Designing an antibody Fv against a WXG100 family protein

The target is a bacterial WXG100 family type VII secretion target.

Target sequence: MFSGIFKLVFALLEGVVQQIMSQVRVIEDGVTSPLRAIVGQVVSGAWRGDGANRFVDEMSSEVIPLLINIMNINQGYASAIGRSAERMRQAERQATQAAQTLVDVFGQIY

Starting Fv, with heavy (HC) and light (LC) chains each numbered sequentially: VH: EVQLVESGGGLVQPGGSLRLSCAASGFTFSSYSYHWVRQAPGKGLEWVAAIYLRRGRTYYADSVKGRFTISADTSKNTAYLQMNSLRAEDTAVYYCSRPENMFGLGVWGQGTLVTVSS VL: DIQMTQSPSSLSASVGDRVTITCRASQDIDDLLAWYQQKPGKAPKLLIYSADSLQSGVPSRFSGSRSGTDFTLTISSLQPEDFATYYCQQGLDKPWTFGQGTKVEIK

Computed backbone of the complex, before any changes:
Amino acid sequence: MFSGIFKLVFALLEGVVQQIMSQVRVIEDGVTSPLRAIVGQVVSGAWRGDGANRFVDEMSSEVIPLLINIMNINQGYASAIGRSAERMRQAERQATQAAQTLVDVFGQIY
Amino acid sequence: EVQLVESGGGLVQPGGSLRLSCAASGFTFSSYSYHWVRQAPGKGLEWVAAIYLRRGRTYYADSVKGRFTISADTSKNTAYLQMNSLRAEDTAVYYCSRPENMFGLGVWGQGTLVTVSS
Amino acid sequence: DIQMTQSPSSLSASVGDRVTITCRASQDIDDLLAWYQQKPGKAPKLLIYSADSLQSGVPSRFSGSRSGTDFTLTISSLQPEDFATYYCQQGLDKPWTFGQGTKVEIK
Repeated sequence: MFSGIFKLVFALLEGVVQQIMSQVRVIEDGVTSPLRAIVGQVVSGAWRGDGANRFVDEMSSEVIPLLINIMNINQGYASAIGRSAERMRQAERQATQAAQTLVDVFGQIY
Repeated sequence: EVQLVESGGGLVQPGGSLRLSCAASGFTFSSYSYHWVRQAPGKGLEWVAAIYLRRGRTYYADSVKGRFTISADTSKNTAYLQMNSLRAEDTAVYYCSRPENMFGLGVWGQGTLVTVSS
Repeated sequence: DIQMTQSPSSLSASVGDRVTITCRASQDIDDLLAWYQQKPGKAPKLLIYSADSLQSGVPSRFSGSRSGTDFTLTISSLQPEDFATYYCQQGLDKPWTFGQGTKVEIK
């Protein structure tokens, strides 16, 4: 009933969502979480001095906030794309039902 | 002892200018960012500006952007807030602060009062 | 800008009471939240950083917690020196923003 183009578009949108969420996990697991742990060790006294103080200040108030914002933005994109894909599935289901109703009506006449 | 001391507050007419100073002592000045936080009489706290000394990055609240300039002179262990085009709503006690743990502002000065009035 | 909605605006309590103050962020700020105490005519004093980490020199009766975008400051047994105004502050986005404050008064 519906063209293969709708199925292809759904698959592409779902793939993009999965790729975006994979990147969020890479940033969290590979950068943000280890960086928080290192900053925590420095705060607890594992490294001392002016370099350590500057590291804690810049990491906690500039860099880590930036990483969190990057992850939040990407999760927002994934959510928006997912909602668009769901709206497209809903429209496809409604059009399929309408087309089947027309087929049934014509079958009754002809 | 770790200390921040503000100065330069006073009475000024709308449209006027003032420069606040934040003198630091008891720690290495260049190892921290410096933040200005203000409090209007009987009101809450409002973050105003920050400077990060490595590469001189600055940040401003929208209410002061274009009118206020934060700066620092490491040779004098002092941060500054240049306030231009002052308005009545800029009337406040101005605190200087720096982080102590994470982003938490753990060191504060005593504050300096700025009154903008005709 | 991230809005920090603090409640209640004021409360009355007796020495020994358990006091809770809440702060809600307008978006996810992770654990980037600090709590401050301010007494009249004085600068604010940092109590809690990173939502639940106690600042050095702050009594253990103070604690912080997070549930999503809701943050809570708790004083387990209120002392005479705890009558003050309390502020939360988010550290995710510049401009950093504070809650409007909670005044804790003696009953």

None of these antibodies has been made or assayed, so every structure and every effect on binding is a prediction.

The first mutant is LC D30G, and it is predicted to bind more weakly than the starting design. In CDR-L1, the aspartate forms a salt bridge with target R36 and rests against target I68. Glycine has no side chain for either job and keeps no steady contact. A new backbone hydrogen bond from HC S30 to target R54 apparently does not make up for this, and the starting design stays.

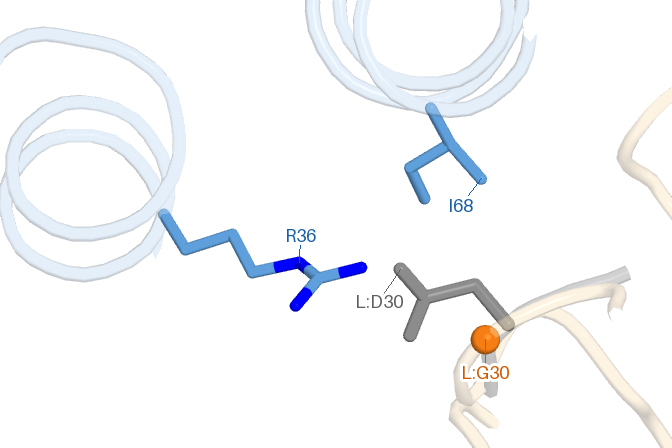
LC D30G beside target R36 and I68, with the old side chain in gray, the new one in orange and target residues in blue. The close-ups each come from a single predicted structure, whose polar contacts are dashed; a bond that most other predictions lack is treated as absent in the text.

HC R54T + HC F103Y is predicted to bind much more weakly. In the starting design, HC R54 in CDR-H2 lies against target E58 and pairs with its charge, while HC F103 in CDR-H3 rests on target S61 and hydrogen bonds through its backbone to target S60. Threonine removes the charge, and tyrosine adds a hydroxyl that needs room and a partner. The mutant cannot be placed reliably on the target, so there are no new contacts to read, and neither change can be singled out.

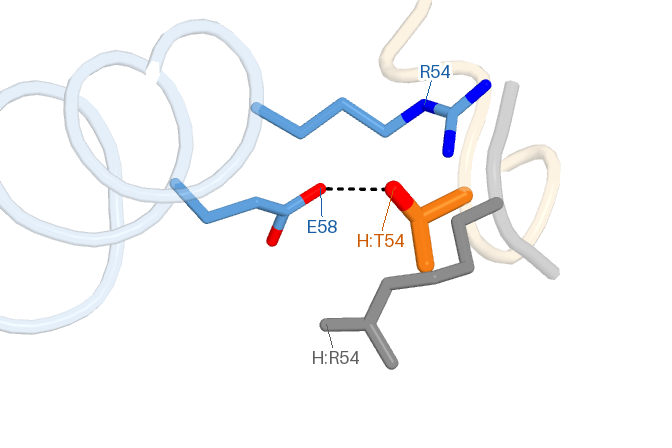
HC R54T, shown with target R54 and E58.

With HC Y52R + HC N101G + LC D28N, the Fv is predicted to bind more tightly. HC Y52 hydrogen bonds to target S61 and leans on E62. The arginine instead forms salt bridges with target D57 and E62 and lies along E58 and E62, a natural match for this acidic patch. In CDR-H3, G101 only grazes the target, as the asparagine did. In CDR-L1, D28 hardly reaches target N72, whereas N28 sits against it and hydrogen bonds through both backbone and side chain, perhaps because an amide can donate as well as accept.

Elsewhere, LC Y49 meets target V43, LC D30 comes near the like charge of target E28, and contacts from HC S31, HC F103 and LC W96 loosen. The credit cannot be divided, and all three changes carry forward in what is now the best design so far.

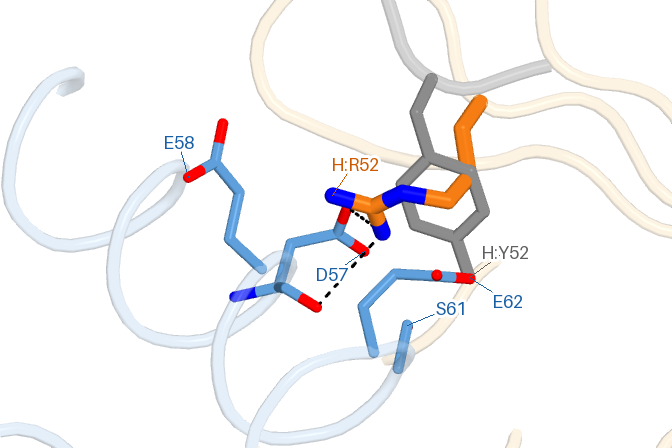
HC Y52R among target D57, E58, S61 and E62.

HC R54Y leaves predicted binding about the same. In the best design so far, this arginine only brushes target E58, so there is little to give up. The tyrosine settles against target R54, whose flat guanidinium group is a common partner for aromatic rings, while LC Y49 leaves target V43. The exchange seems even and is not kept.

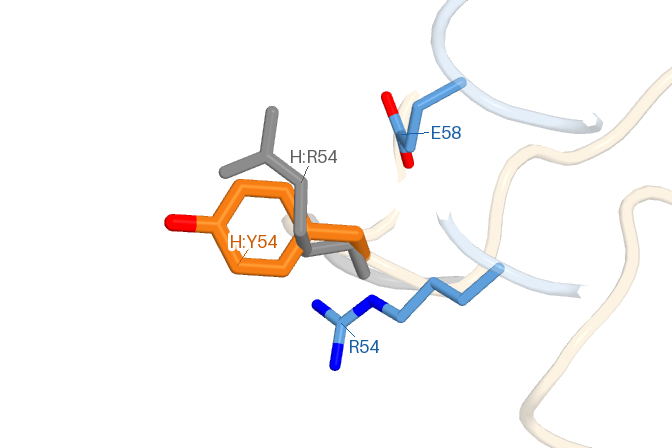
HC R54Y near target R54 and E58.

For HC R52P + HC R54Y, the prediction is again for similar binding. Proline gives up the salt bridges to target D57 and E62 and scarcely touches E62. The tyrosine now lies across target R54, D57 and E58, hydrogen bonding to the backbone and side chain of D57. HC R55 and Y59 close against target E62 and HC P99 against target D57, although HC R57 loses its salt bridge to E62. These neighbors may compensate for the missing arginine. Neither change is kept.

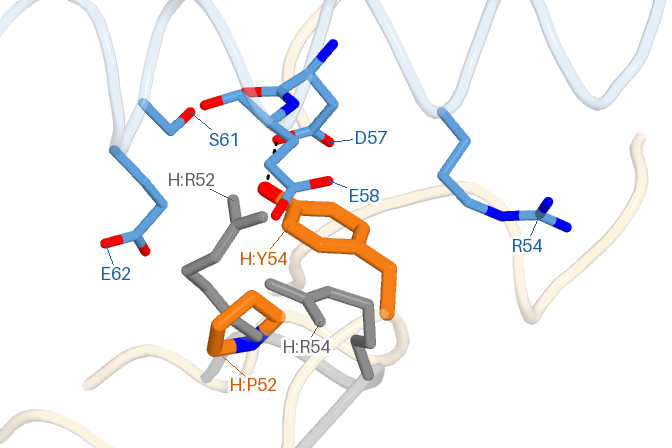
HC R52P and HC R54Y with target R54, D57, E58, S61 and E62.

HC R52T is predicted to bind about as tightly as the best design so far. Threonine keeps contact with target E62 but cannot form the arginine's salt bridges, and nearby HC R55 picks one up with target E58. This single change shows that arginine is dispensable at position 52, probably because CDR-H2 has other arginines to offer the acidic patch. With no gain, R52 stays.

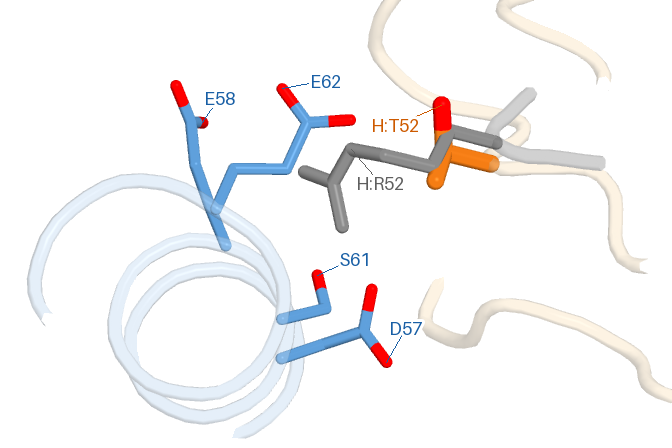
HC R52T facing target D57, E58, S61 and E62.

Weaker binding is predicted for HC T28I + HC S30L + HC F103T. In CDR-H1, T28 both touches target D50 and hydrogen bonds to it. Isoleucine preserves the touch but has no hydroxyl for the carboxylate. L30, like the serine, only skims target R54, and shrinking F103 removes its light contact with target S60. HC R54 also approaches target R54, bringing positive charges together. The lost hydrogen bond and the lost ring are both plausible costs, and the mutant is set aside.

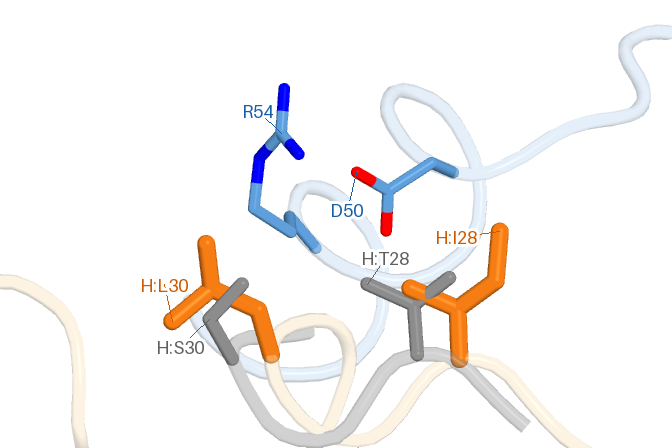
HC T28I and HC S30L beside target D50 and R54.

HC S30T + HC S31Y is predicted to bind far more weakly. Position 30 goes from faint contact with target R54 to no steady contact. S31 lies lightly against target D50, N53, R54 and D57, and the much larger tyrosine presses on D50 and R54 and hydrogen bonds to D50. Meanwhile, HC T28 no longer rests on D50. The ring may crowd the loop out of position, though its effect is not separated from that of S30T. Both changes are dropped.

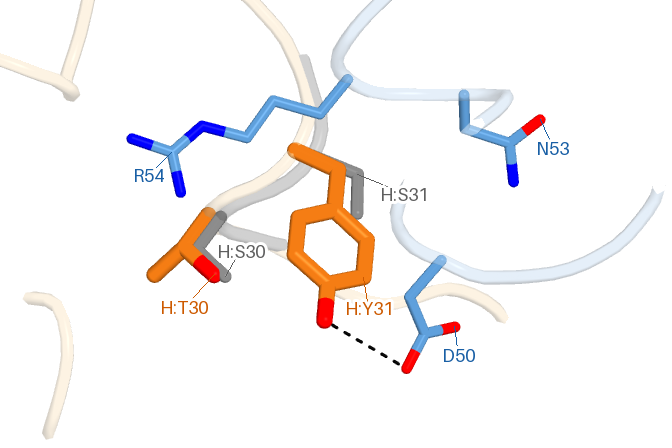
HC S30T and HC S31Y with target D50, N53 and R54.

Predicted binding hardly moves with HC R54Y + LC D93T. Here the tyrosine, like the arginine, only grazes target E58. In CDR-L3, threonine preserves the aspartate's hydrogen bond to target N69, suggesting that this neutral partner has no need of a negative charge. Target V43 gains contact with HC M102 and loses it with LC Y49. The best design so far is unchanged.

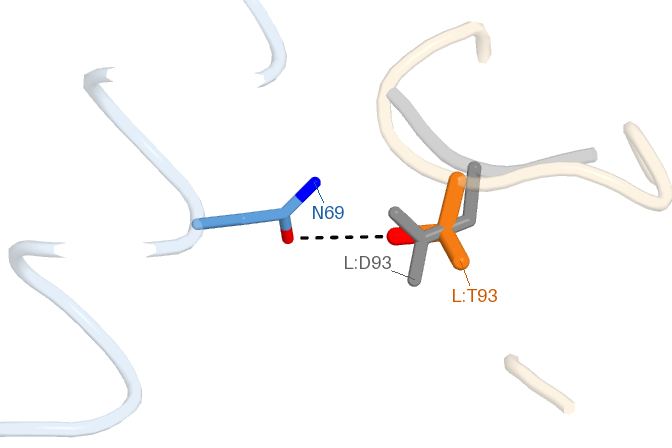
LC D93T next to target N69.

The mutant HC R52Y + LC N28D + LC K94R, which restores two starting residues, is predicted to bind more weakly. Y52 trades the arginine's salt bridges for its original hydrogen bond to target S61, and D28 loses the hydrogen bonds to target N72. In CDR-L3, R94 still bonds to the backbone of target S61 but lacks the lysine's salt bridge to E62. LC D93 also lets go of target N69, while HC S31 gains a hydrogen bond to target D50 and HC R57 a salt bridge to E58. Since position 52 tolerates losing arginine, the light chain changes are reasonable suspects, but neither is isolated. Nothing is kept.

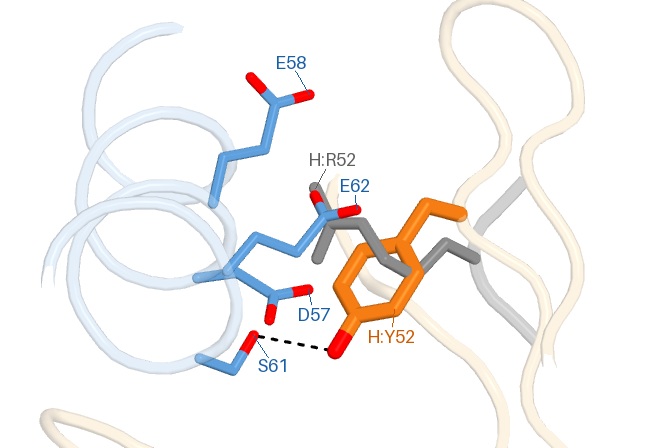
HC R52Y among target D57, E58, S61 and E62.

Tighter binding is predicted for HC R52P + LC G91L. Proline again gives up the salt bridges to target D57 and E62. HC R55 pairs with target E58, HC R57 leaves E62, HC R54 moves against the like-charged target R54, and LC D30 moves away from target E28. In CDR-L3, leucine makes only glancing contact with target P65, as glycine did. These contacts do not readily explain the gain. Replacing glycine and introducing proline can both stiffen loops, which might help. The pair carries forward into the best design so far.

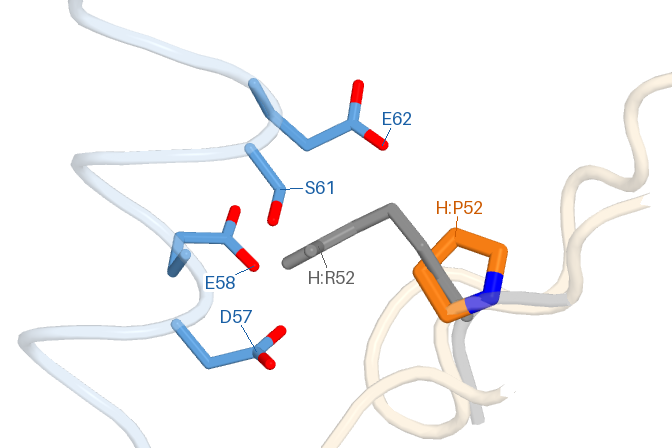
HC R52P with target D57, E58, S61 and E62.

HC S31R + LC D31V is predicted to bind much more weakly. The arginine replaces the serine's light contacts with a salt bridge to target D50. However, HC T28 loses both its hydrogen bond and its packing with D50, and HC S33 loses its backbone hydrogen bond to target D57. LC position 31 only brushes target R36 with either residue, although valine removes a complementary charge. The new salt bridge seems to come at the expense of the rest of CDR-H1, and the mutant is discarded.

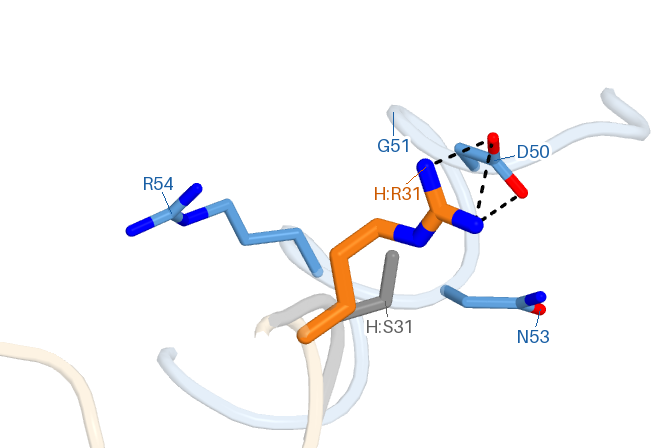
HC S31R near target D50, G51, N53 and R54.

HC S33N weakens predicted binding. This CDR-H1 serine holds target D57 through backbone and side chain hydrogen bonds. Asparagine keeps them, packs against D57 and also bonds to target S61. Yet HC Y59 comes away from target E62, and LC W96 from target S61. The longer side chain may prop the surfaces apart, so a residue can gain contacts while the interface as a whole suffers. Serine stays.

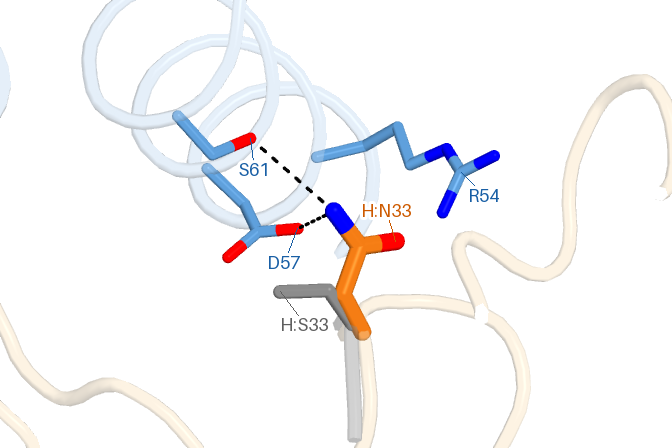
HC S33N with target R54, D57 and S61.

With HC S30F + HC G101A, the Fv is predicted to bind more weakly. Phenylalanine rests on target R54, which serine hardly reaches. G101 passes close to target V43, V56 and S60, but alanine keeps no steady contact, and neighboring HC M102 loses its hold on V43. The added methyl may shift CDR-H3 off this hydrophobic spot, though the phenylalanine could also contribute. Neither change is retained.

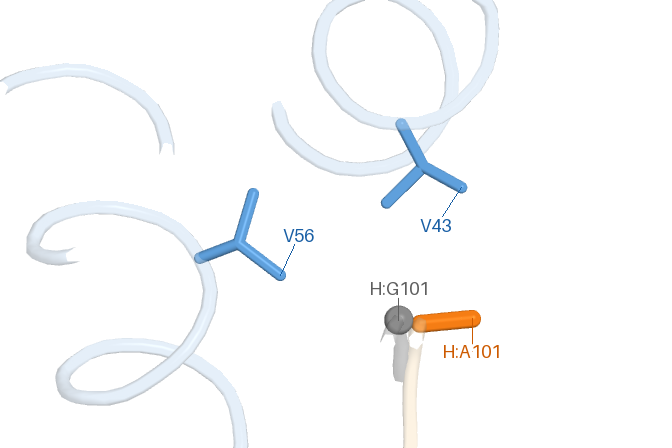
HC G101A beside target V43 and V56.

Much weaker binding is predicted for HC S31R alone. Arginine again replaces the serine's light contacts with a salt bridge to target D50, and HC T28 again stops resting on D50. New contact between HC L53 and target D57 does not rescue it. This change is therefore enough for a large loss without LC D31V. Together with the tyrosine mutant, it suggests that position 31 needs to be small, and serine remains.

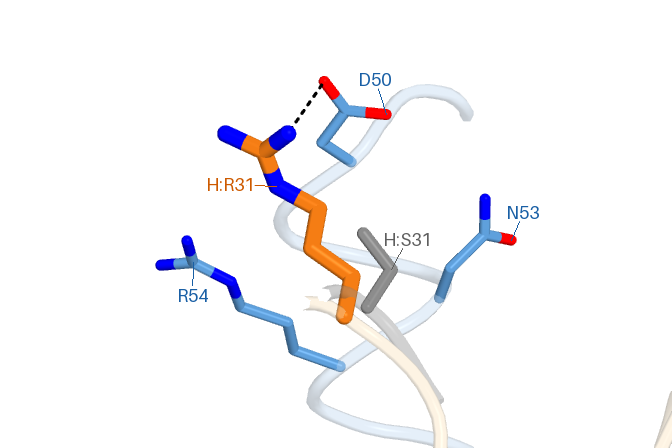
HC S31R with target D50, N53 and R54.

LC L91D + LC D93F is predicted to bind far more weakly. Position 91 still only skims target P65, while F93 exchanges the hydrogen bond to target N69 for packing against it. Around them, LC L92 loses contact with target N69, LC W96 with target S61, and HC M102 with target V43. A poorly solvated charge at 91 or a bulky ring at 93 could unsettle CDR-L3, and this mutant cannot distinguish the two. Both are dropped.

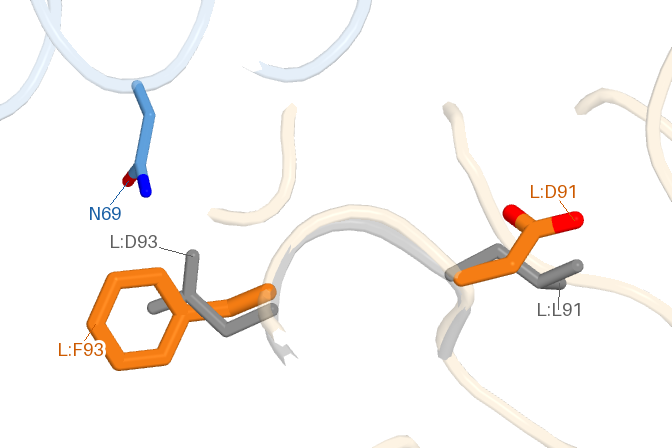
LC L91D and LC D93F with target N69, the old binder overlaid on the new pose.

LC D93L is predicted to bind more tightly. Leucine also swaps the hydrogen bond to target N69 for packing, this time without those neighboring losses. HC F103 settles on target P65, and HC L53 takes over contact with target R54 as the like-charged HC R54 withdraws, although HC R55 loses its salt bridge to target E58. Because the change is made alone, the gain belongs to it. A moderately sized nonpolar side chain may fit here while avoiding the cost of stripping water from a carboxylate. It is kept.

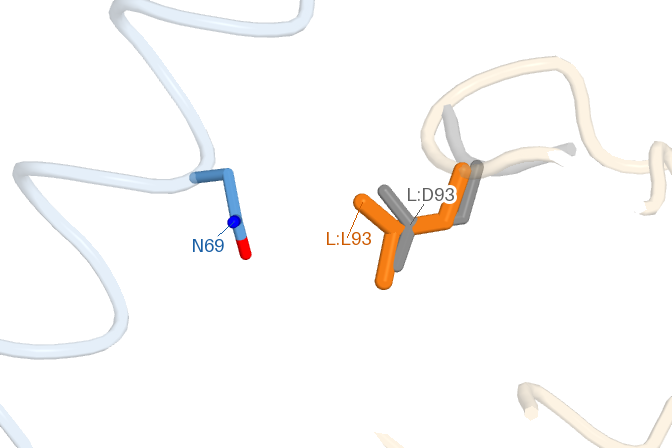
LC D93L next to target N69.

The best design overall differs from the start by HC Y52P + HC N101G + LC D28N + LC G91L + LC D93L. It is predicted to bind much more tightly than the starting Fv, with moderate confidence in the modelled interface.

Final sequence: VH: EVQLVESGGGLVQPGGSLRLSCAASGFTFSSYSYHWVRQAPGKGLEWVAAIPLRRGRTYYADSVKGRFTISADTSKNTAYLQMNSLRAEDTAVYYCSRPEGMFGLGVWGQGTLVTVSS VL: DIQMTQSPSSLSASVGDRVTITCRASQNIDDLLAWYQQKPGKAPKLLIYSADSLQSGVPSRFSGSRSGTDFTLTISSLQPEDFATYYCQQLLLKPWTFGQGTKVEIK

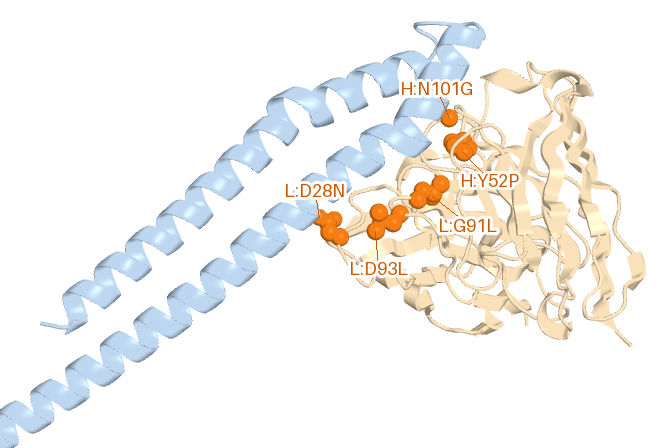
The final complex, with the target in pale blue, the Fv in pale orange and side chains that differ from the start as orange spheres.

Against this helical surface, the predictions favor small polar residues in CDR-H1: HC T28 at target D50, S31 near target R54, and S33 at target D57, alongside Y32 at target N53. Target E58 and E62 are met by HC R54, HC Y59 and LC K94, but no charge is required at HC 52 or 54. LC D30 should keep its acidic side chain for target R36, which LC D31 also engages, and LC N28 supplies an amide for target N72.

The rest of the modelled interface favors hydrophobic side chains. HC M102, following the compact G101, covers target V39 and V43, and HC F103 covers target S60, I64 and P65. LC L32 and L92 lie on target P65 and I68, LC W96 on target S61, and LC L93 on target N69. The predictions argue most clearly against bulk at HC 31, a longer side chain at HC 33 and removing the side chain at LC 30, and more tentatively against replacing HC F103 or placing a charge at LC 91. Above all, they disfavor new contacts that displace those the neighboring residues already make.